# Redesigning a minibinder against a DUF4252 domain-containing protein

The target was a DUF4252 domain-containing protein from Candidatus Marinimicrobia, possibly just one domain of it. The site comprised a leucine-rich helical stretch near the N-terminus, further helical residues beyond it, and a nearby loop and strand. The binder was a 70-residue minibinder with three helices. All structures and binding outcomes here came from computation, not measurement.

Target sequence: MKNKRLINLSILLLVLLFSNATQANEFAFFNNVQKVFRTQGLHVSYDHMKFVQEGEKRHFMLTLESRRTDIDRVMLVGFYASGIAIQRTNENVDGVNISLTISRKDDERILISAKTKDILSLLNKKISTNQFVSSKVSWY

Starting binder: SERLARLIEELARELEEAESLDDMYVRLVKVFRKIKPEYADDDSEEGRARFEYLFARVKRGLRELEEAEQ

Backbone model:
């Protein structure tokens, strides 16, 4: 059993290392997200980023950690970084979902989402930050 | 294909001996240098970021395999 898993892992590694096109596009997107986080003194691991297809819609998923007093800033950096990555890579992303884990409250998690069109409106200053947070973000 | 098979056997042997994800990382890097030396030797910011991304994808794959076995 252990040998089969290790052989499957070896094959997976080789496929990932030699598969360039899809991974290059995903890397470019994730790298742009991470660069924006770094400008804000924050870091997000590539492990905490993925694309999810839900029927005809494709979402970018972020998992982030935040103190309760910092939720709005961390959320806004997450949506801003996603919006910039969408613009720079031309990836087809219909919305962004953020899972926030609250520091010191290990079981507390906040799920939030916004549509790409609203994120881009925020970046282009067509709506204010207050309008975006109050009327365009869905909380779960 | 014979070179590929030998690399797969070496990787399987290295990972069989690993006792943690951190240890798996060290062993993966060791074999990775034989497969893609141009990535492993690229110490630019872009090169390090690409290597970190590739390793994150492998680590995710490991977690998914472990979850499927449970």
């Amino acid at each position: 059993m252990k040998n089969k898993r290790l052989i499957n892992l070896s094959i997976l590694l080789l496929v990932l290392l030699f598969s360039n096109a899809t991974q290059a596009n995903e890397f470019a997107f994730f790298n742009n997200v991470q660069k924006v986080f770094r400008t804000q003194g924050l870091h997000v691991s590539y492990d905490h980023m993925k694309f999810v297809q839900e029927g005809e819609k494709r979402h970018f998923m972020l998992t982030l950690e935040s103190r309760r007093t910092d939720i709005d800033r961390v959320m806004l950096v997450g949506f801003y970084a996603s919006g910039i990555a969408i613009q720079r890579t031309n990836e087809n992303v219909d919305g962004v979902n953020i899972s926030l884990t609250i520091s010191r409250k290990d079981d507390e998690r906040i799920l939030i989402s916004a549509k790409t069109k609203d994120i881009l409106s925020l970046l282009n200053k067509k709506i204010s930050t207050n309008q975006f947070v109050s009327s365009k973000v869905s909380w779960y | 294909s014979e070179r590929l098979a030998r690399l797969i056997e070496e990787l399987a042997r290295e990972l069989e001996e690993a006792e943690s994800l951190d240890d798996m990382y060290v062993r993966l890097v060791k074999v990775f240098r034989k497969i893609k030396p141009e990535y492993a030797d690229d110490d630019s910011e872009e090169g390090r970021a690409r290597f970190e991304y590739l390793f994150a994808r492998v680590k995710r794959g490991l977690r998914e395999l472990e979850e499927a076995e449970q």

Substitutions always refer to the binder. Each round was built on, and compared with, the best design up to that point, called the parent sequence.

1. I8V and E16L changed the binder's first helix, where Ile8 had rested on target Leu14 and Glu16 on target Leu6. The variant was a better predicted binder and became the parent sequence. In a shifted pose, Val8 touched the target's Ser10 and Leu14, while Leu16 lay against its Arg5, Leu6 and Leu9. Replacing a charge with a hydrocarbon side chain probably suited these leucines, though either substitution could have contributed.

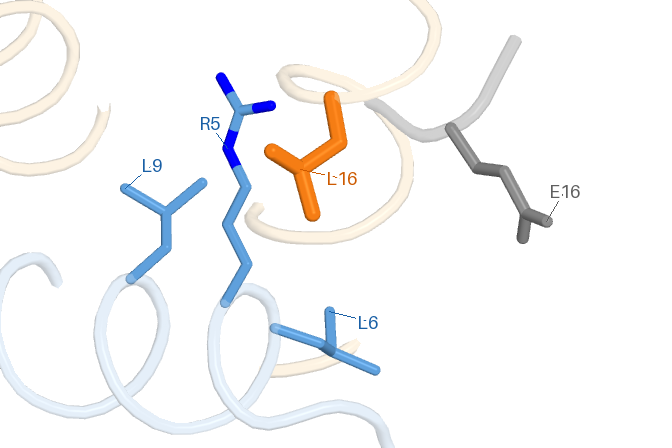
E16L beside target Arg5, Leu6 and Leu9, with the old binder overlaid on the new pose (old side chain gray, new orange, target residues blue). The close-ups each come from a single predicted structure, whose polar contacts are dashed; the text counts only contacts that most of the models share.

2. L54M and V58F fell in the third helix. Leu54 had contacted target Leu17, and Val58 had only grazed target Leu13 and Leu16. The pair gave a poorer predicted binder and was dropped. Met54 kept its partner and Phe58 reached target Leu13 and Leu17, but the pose moved and the binder's Val8, Leu11 and Ala12 each lost a contact. Those first-helix losses may have outweighed the gains.

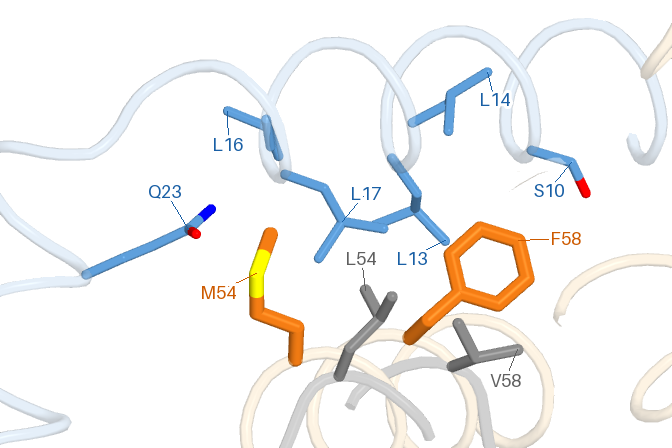
V58F and L54M with target Leu13, Leu14, Leu16 and Leu17.

3. E9D shortened a side chain touching target Leu6, and A49P replaced an alanine against target Phe27. A far poorer predicted binder resulted, so the parent sequence stayed. Asp9 found no steady partner, and Pro49 still met Phe27 in a shifted pose. Proline lacks the backbone NH used in helical hydrogen bonding, so it may have distorted the third helix.

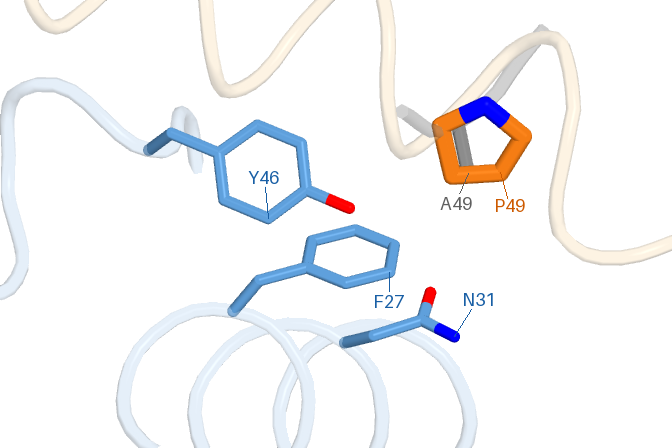
A49P near target Phe27, Asn31 and Tyr46.

4. A12G removed a methyl group nestled against target Leu9 and Ser10, while K59L removed a salt bridge to target Asp47. This variant, a far poorer predicted binder, was discarded. It could not be placed reliably on the target. Glycine tends to loosen helices and leucine cannot pair with a carboxylate, so both were plausible causes.

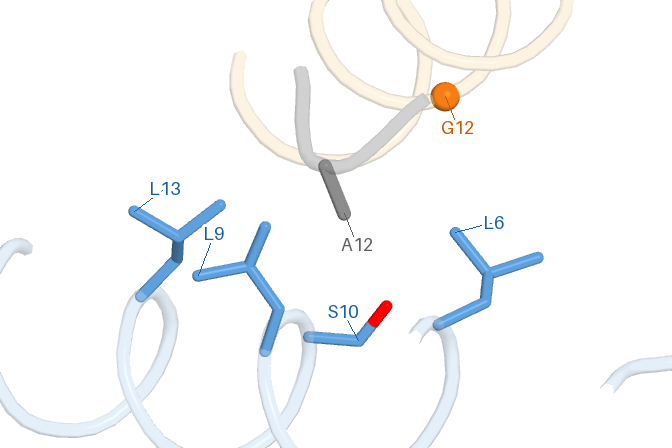
A12G overlaid on the earlier design's pose, with target Leu6, Leu9, Ser10 and Leu13.

5. L16S replaced the leucine lying against target Arg5, Leu6 and Leu9, and E46W enlarged a residue touching target Phe27. The design was a poorer predicted binder and was not kept. Trp46 reached target Phe27 and Asn31, but Ser16 made no lasting contact, and the binder's Leu4 and Val8 lost partners as the pose shifted. Serine was probably too small and polar to hold that end of the helix.

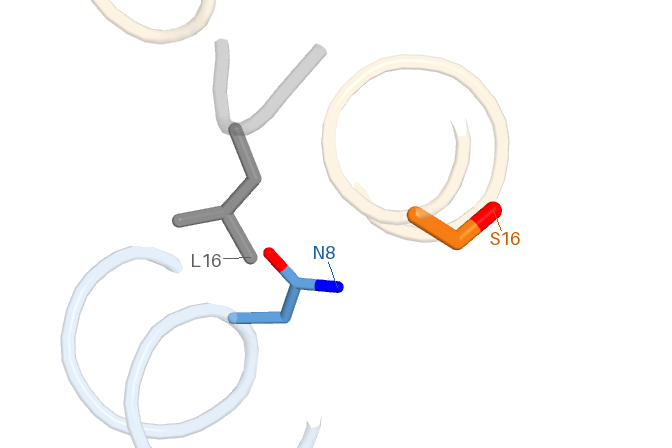
L16S near target Asn8, with the old binder overlaid on the new pose.

6. K36L changed a loop lysine that had touched target Phe18 and hydrogen-bonded to the backbone of target Leu17. L54E changed another neighbor of Leu17. Together they made a far poorer predicted binder, which was set aside. No trustworthy pose emerged. A carboxylate against leucine was a likely liability, although the lysine's loss may also have mattered.

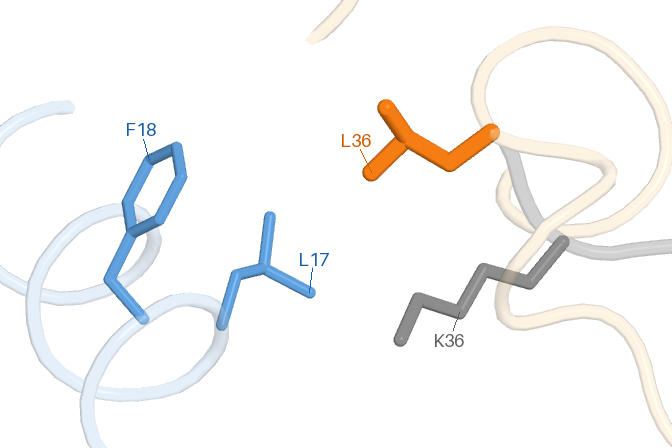
K36L beside target Leu17 and Phe18.

7. A12F put a ring where alanine had met target Leu9 and Ser10, and E69Q neutralized a salt-bridge partner of target Arg5. The parent sequence stood, as this was a far poorer predicted binder. The pose changed, with Phe12 on target Ile7 and Ile11 and Gln69 merely brushing target Leu6 and Leu9. The ring probably could not fit the alanine's space, and the lost charge pair may have added to the cost.

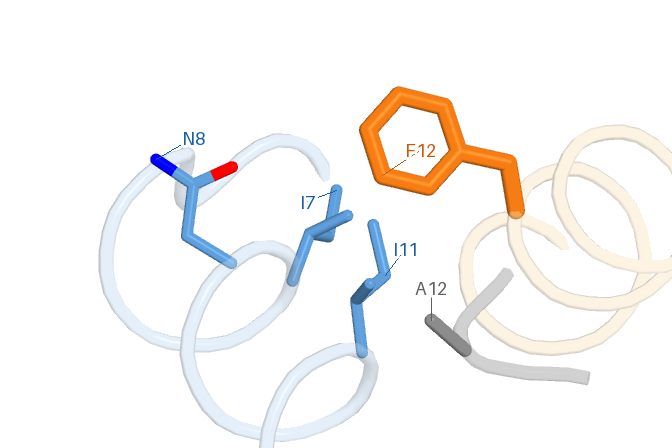
A12F with target Ile7, Asn8 and Ile11, the old binder overlaid on the new pose.

8. A12W replaced the same alanine, and R50Y changed an arginine resting on target Phe27. They yielded a poorer predicted binder, and neither was retained. Tyr50 stayed on Phe27, but Trp12 had no consistent partner and the first helix's contacts were rearranged. With rounds 4 and 7, this suggested that position 12 suited a small, helix-forming residue, though it was never changed alone.

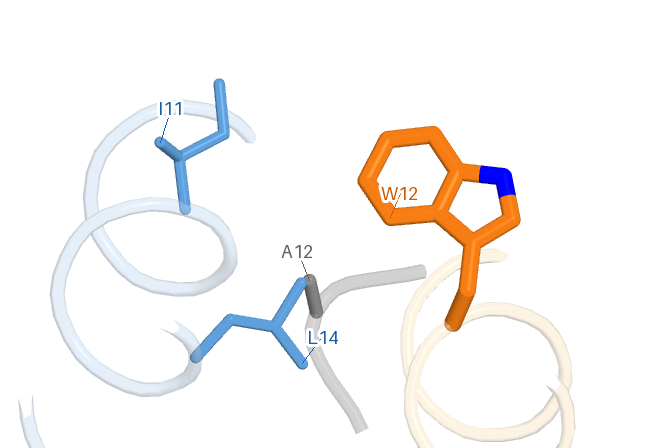
A12W near target Ile11 and Leu14, with the old binder overlaid on the new pose.

9. R13K altered a contact with target Leu6, and L65Y one with target Asn8 and Leu9. The outcome was a far poorer predicted binder, leaving the parent sequence in place. Lys13 lost steady contact, while Tyr65 added target Leu12. The binder's Ala12 and Leu16 both came away from target Leu9, so the bulky ring may have crowded the first helix's packing.

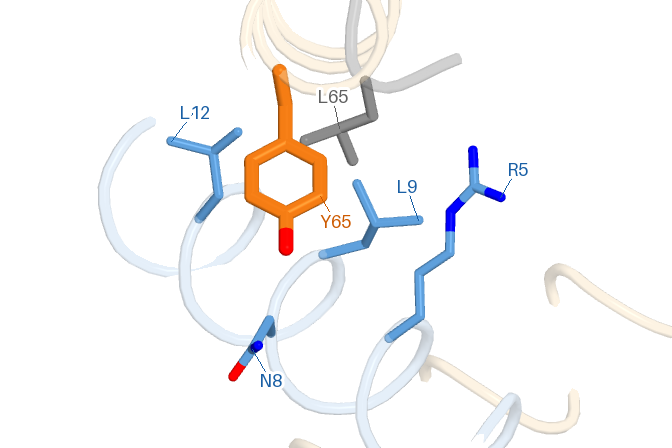
L65Y with target Arg5, Asn8, Leu9 and Leu12.

10. Y53V replaced a tyrosine that had lain against the target's Glu26, Phe27, Phe30 and Tyr46 and hydrogen-bonded to Glu26. R60T replaced an arginine bonded to the backbone of target Met49. The variant proved a far poorer predicted binder and was rejected. Its position on the target was uncertain. Both new side chains are short and β-branched, and probably could neither span the old distances nor support the helix as well.

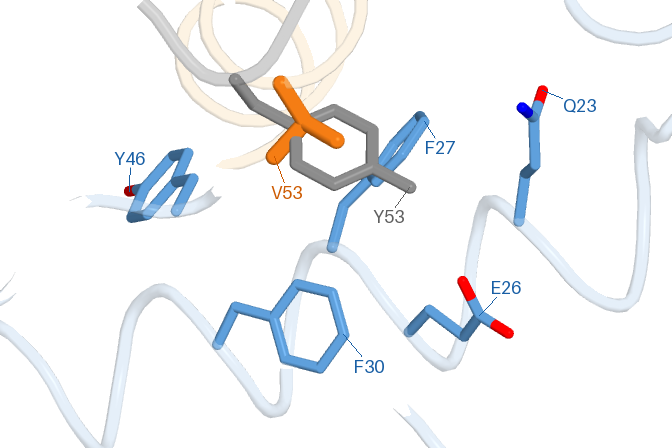
Y53V among target Gln23, Glu26, Phe27, Phe30 and Tyr46.

11. R13K returned, now with L54N; the old residues had touched target Leu6 and Leu17, respectively. Out came a far poorer predicted binder, and the parent sequence was unchanged. The model offered no dependable pose. As in round 6, a polar residue at 54 may have suited the leucine surface badly, but R13K had also appeared in a large decline, leaving the cause open.

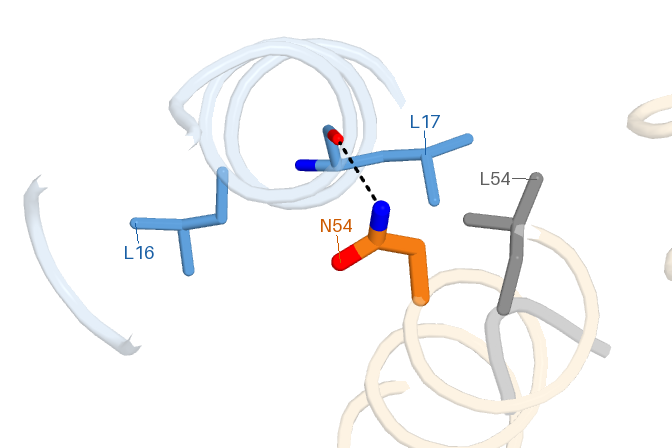
L54N beside target Leu16 and Leu17.

12. E9P replaced the glutamate touching target Leu6, and V58F again enlarged the valine that skimmed target Leu13 and Leu16. This combination was a better predicted binder and became the new parent sequence. Pro9 made only glancing contact, while Phe58 settled against the target's Leu9, Leu12 and Leu16. The binder's Val8, Phe32 and Ile35 also gained leucine contacts, although its Lys36 hydrogen bond and Leu54 contact with target Leu17 disappeared. The ring plausibly filled a hydrophobic gap, but it had sat differently in round 2, so the benefit may have depended on the accompanying residues.

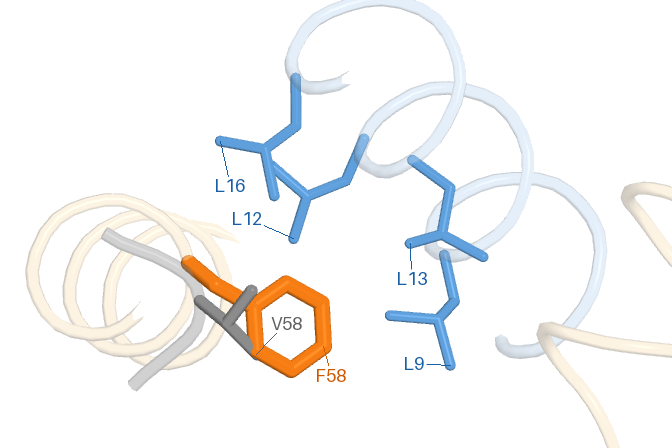
V58F among target Leu9, Leu12, Leu13 and Leu16.

13. K34E reversed a charge that had no steady target contact, and R50S shortened the arginine on target Phe27. Being a far poorer predicted binder, the variant was abandoned. Glu34 remained unengaged and Ser50 still touched Phe27, but binder Glu46 lost that ring, and binder Lys36 lost target Phe18. Thinner coverage of these aromatics may have hurt, as might the charge reversal's effect on the binder's fold.

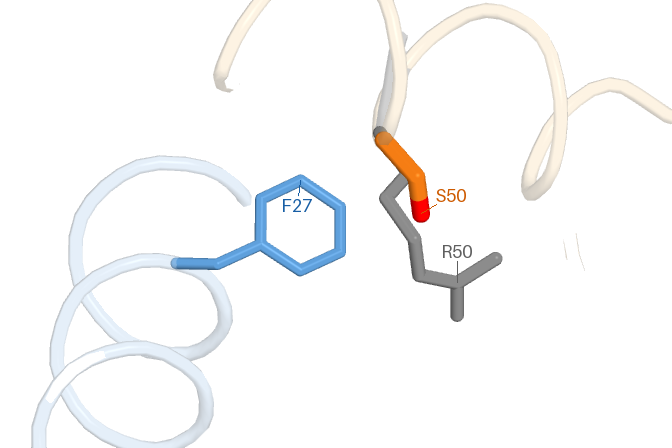
R50S beside target Phe27.

14. L54M changed the leucine now resting on target Leu16, and E67A changed a residue with no regular partner. The result, a poorer predicted binder, was not carried forward. Met54 kept the same neighbor and Ala67 stayed clear, so the contacts did not explain the decline.

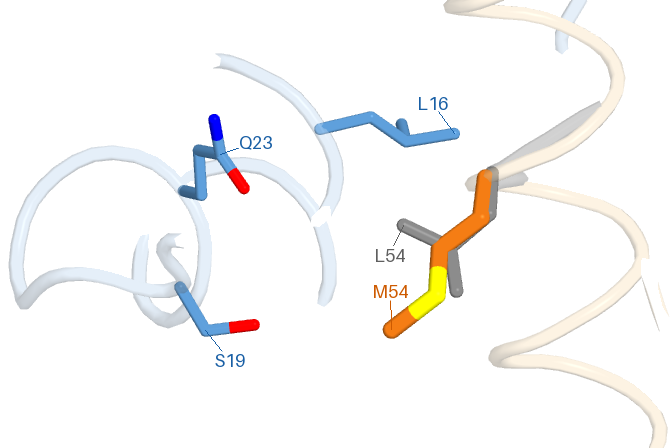
L54M near target Leu16, Ser19 and Gln23.

15. V29K altered a second-helix residue without steady target contact, and L62M altered one against target Leu12. A better predicted binder emerged and took over as the parent sequence. Lys29 stayed off the target, Met62 kept Leu12, and binder Phe58 additionally reached target Leu13. Flexible methionine may have let the nearby ring settle, though a contribution from Lys29 could not be excluded.

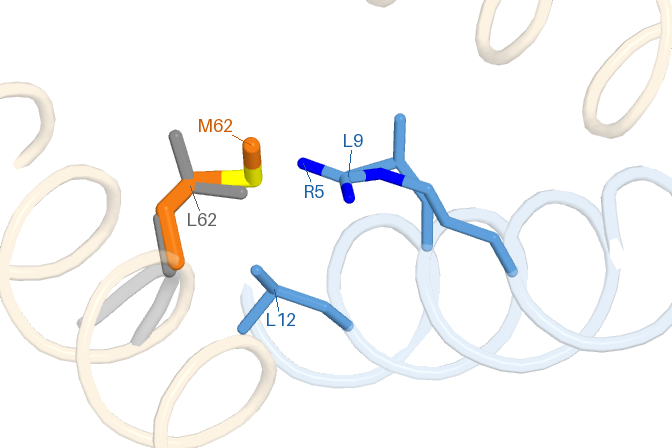
L62M with target Arg5, Leu9 and Leu12.

16. L16I changed the branching of the residue on target Arg5, Leu6 and Leu9, while A56R lengthened an alanine against target Tyr46 and Asp47. The variant was a far poorer predicted binder, and the parent sequence was retained. Ile16 kept its partners and Arg56 formed a salt bridge with Asp47, but binder Glu52 lost target Tyr46 and binder Phe58 lost target Leu13. Bulk at 56 may have nudged the third helix away, though isoleucine's shape could also have been responsible.

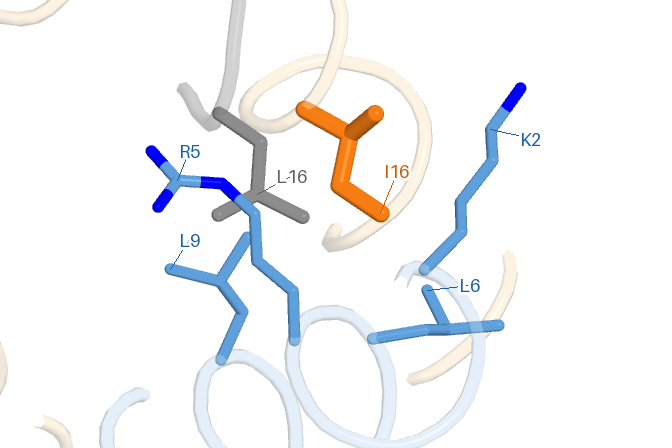
L16I with target Lys2, Arg5, Leu6 and Leu9.

17. A56E replaced the same alanine against target Tyr46 and Asp47, and L65F enlarged the leucine on target Asn8. These gave a far poorer predicted binder and were left behind. Phe65 added target Leu12, while Glu56 brought like charge close to Asp47, whose salt bridge passed from binder Lys59 to Arg63. Glu52 and Phe58 lost the same contacts as in round 16. Since either charge at 56 accompanied a large decline, crowding seemed a likelier shared cause than charge, and the ring at 65 was also suspect.

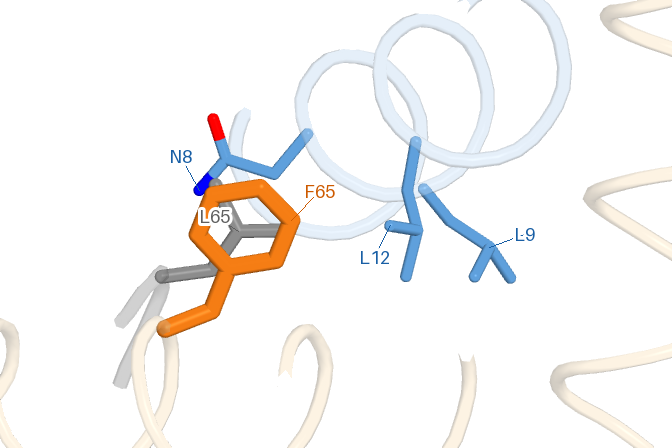
L65F with target Asn8, Leu9 and Leu12.

The best design was the one from round 15, carrying I8V, E9P, E16L, V29K, V58F and L62M. It was a far better predicted binder than the starting design, and its interface was modelled with confidence.

Final binder: SERLARLVPELARELLEAESLDDMYVRLKKVFRKIKPEYADDDSEEGRARFEYLFARFKRGMRELEEAEQ

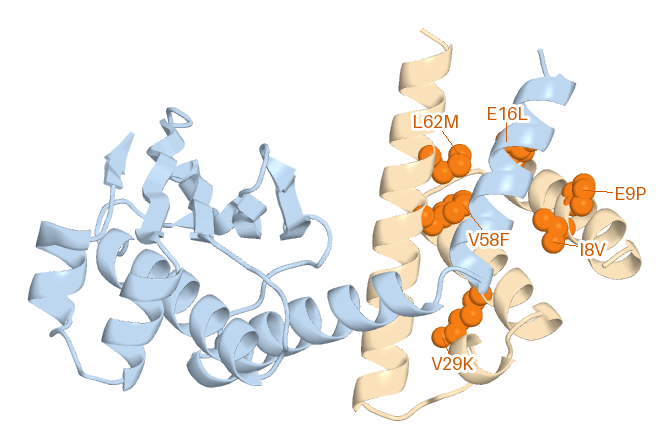
The whole final complex, with the target pale blue, the binder pale orange and side chains that differ from the start as orange spheres.

Because substitutions came in pairs, the preferences at individual positions remained inferences. The predictions favored hydrophobic coverage of the target's leucine-rich helix by the binder's Val8, Leu16, Phe32, Ile35, Leu54, Phe58 and Met62. On the target's aromatic patch, they favored keeping binder Tyr53 against Phe27, Phe30 and Tyr46, with binder Arg50 also covering Phe27. Polar contacts bordered this packing: binder Glu45 paired with target Arg38, Arg57 with Glu26, Lys59 with Asp47, and Glu66 and Glu69 with Arg5, while Arg60 bonded to the target's Met49 backbone.

The predictions also favored keeping alanine at binder positions 12, 49 and 56, arginine at 13 and leucine at 65. They argued against polar residues at 16 or 54, glycine or rings at 12, proline at 49, long side chains at 56, rings at 65, and shortening 53 and 60 together.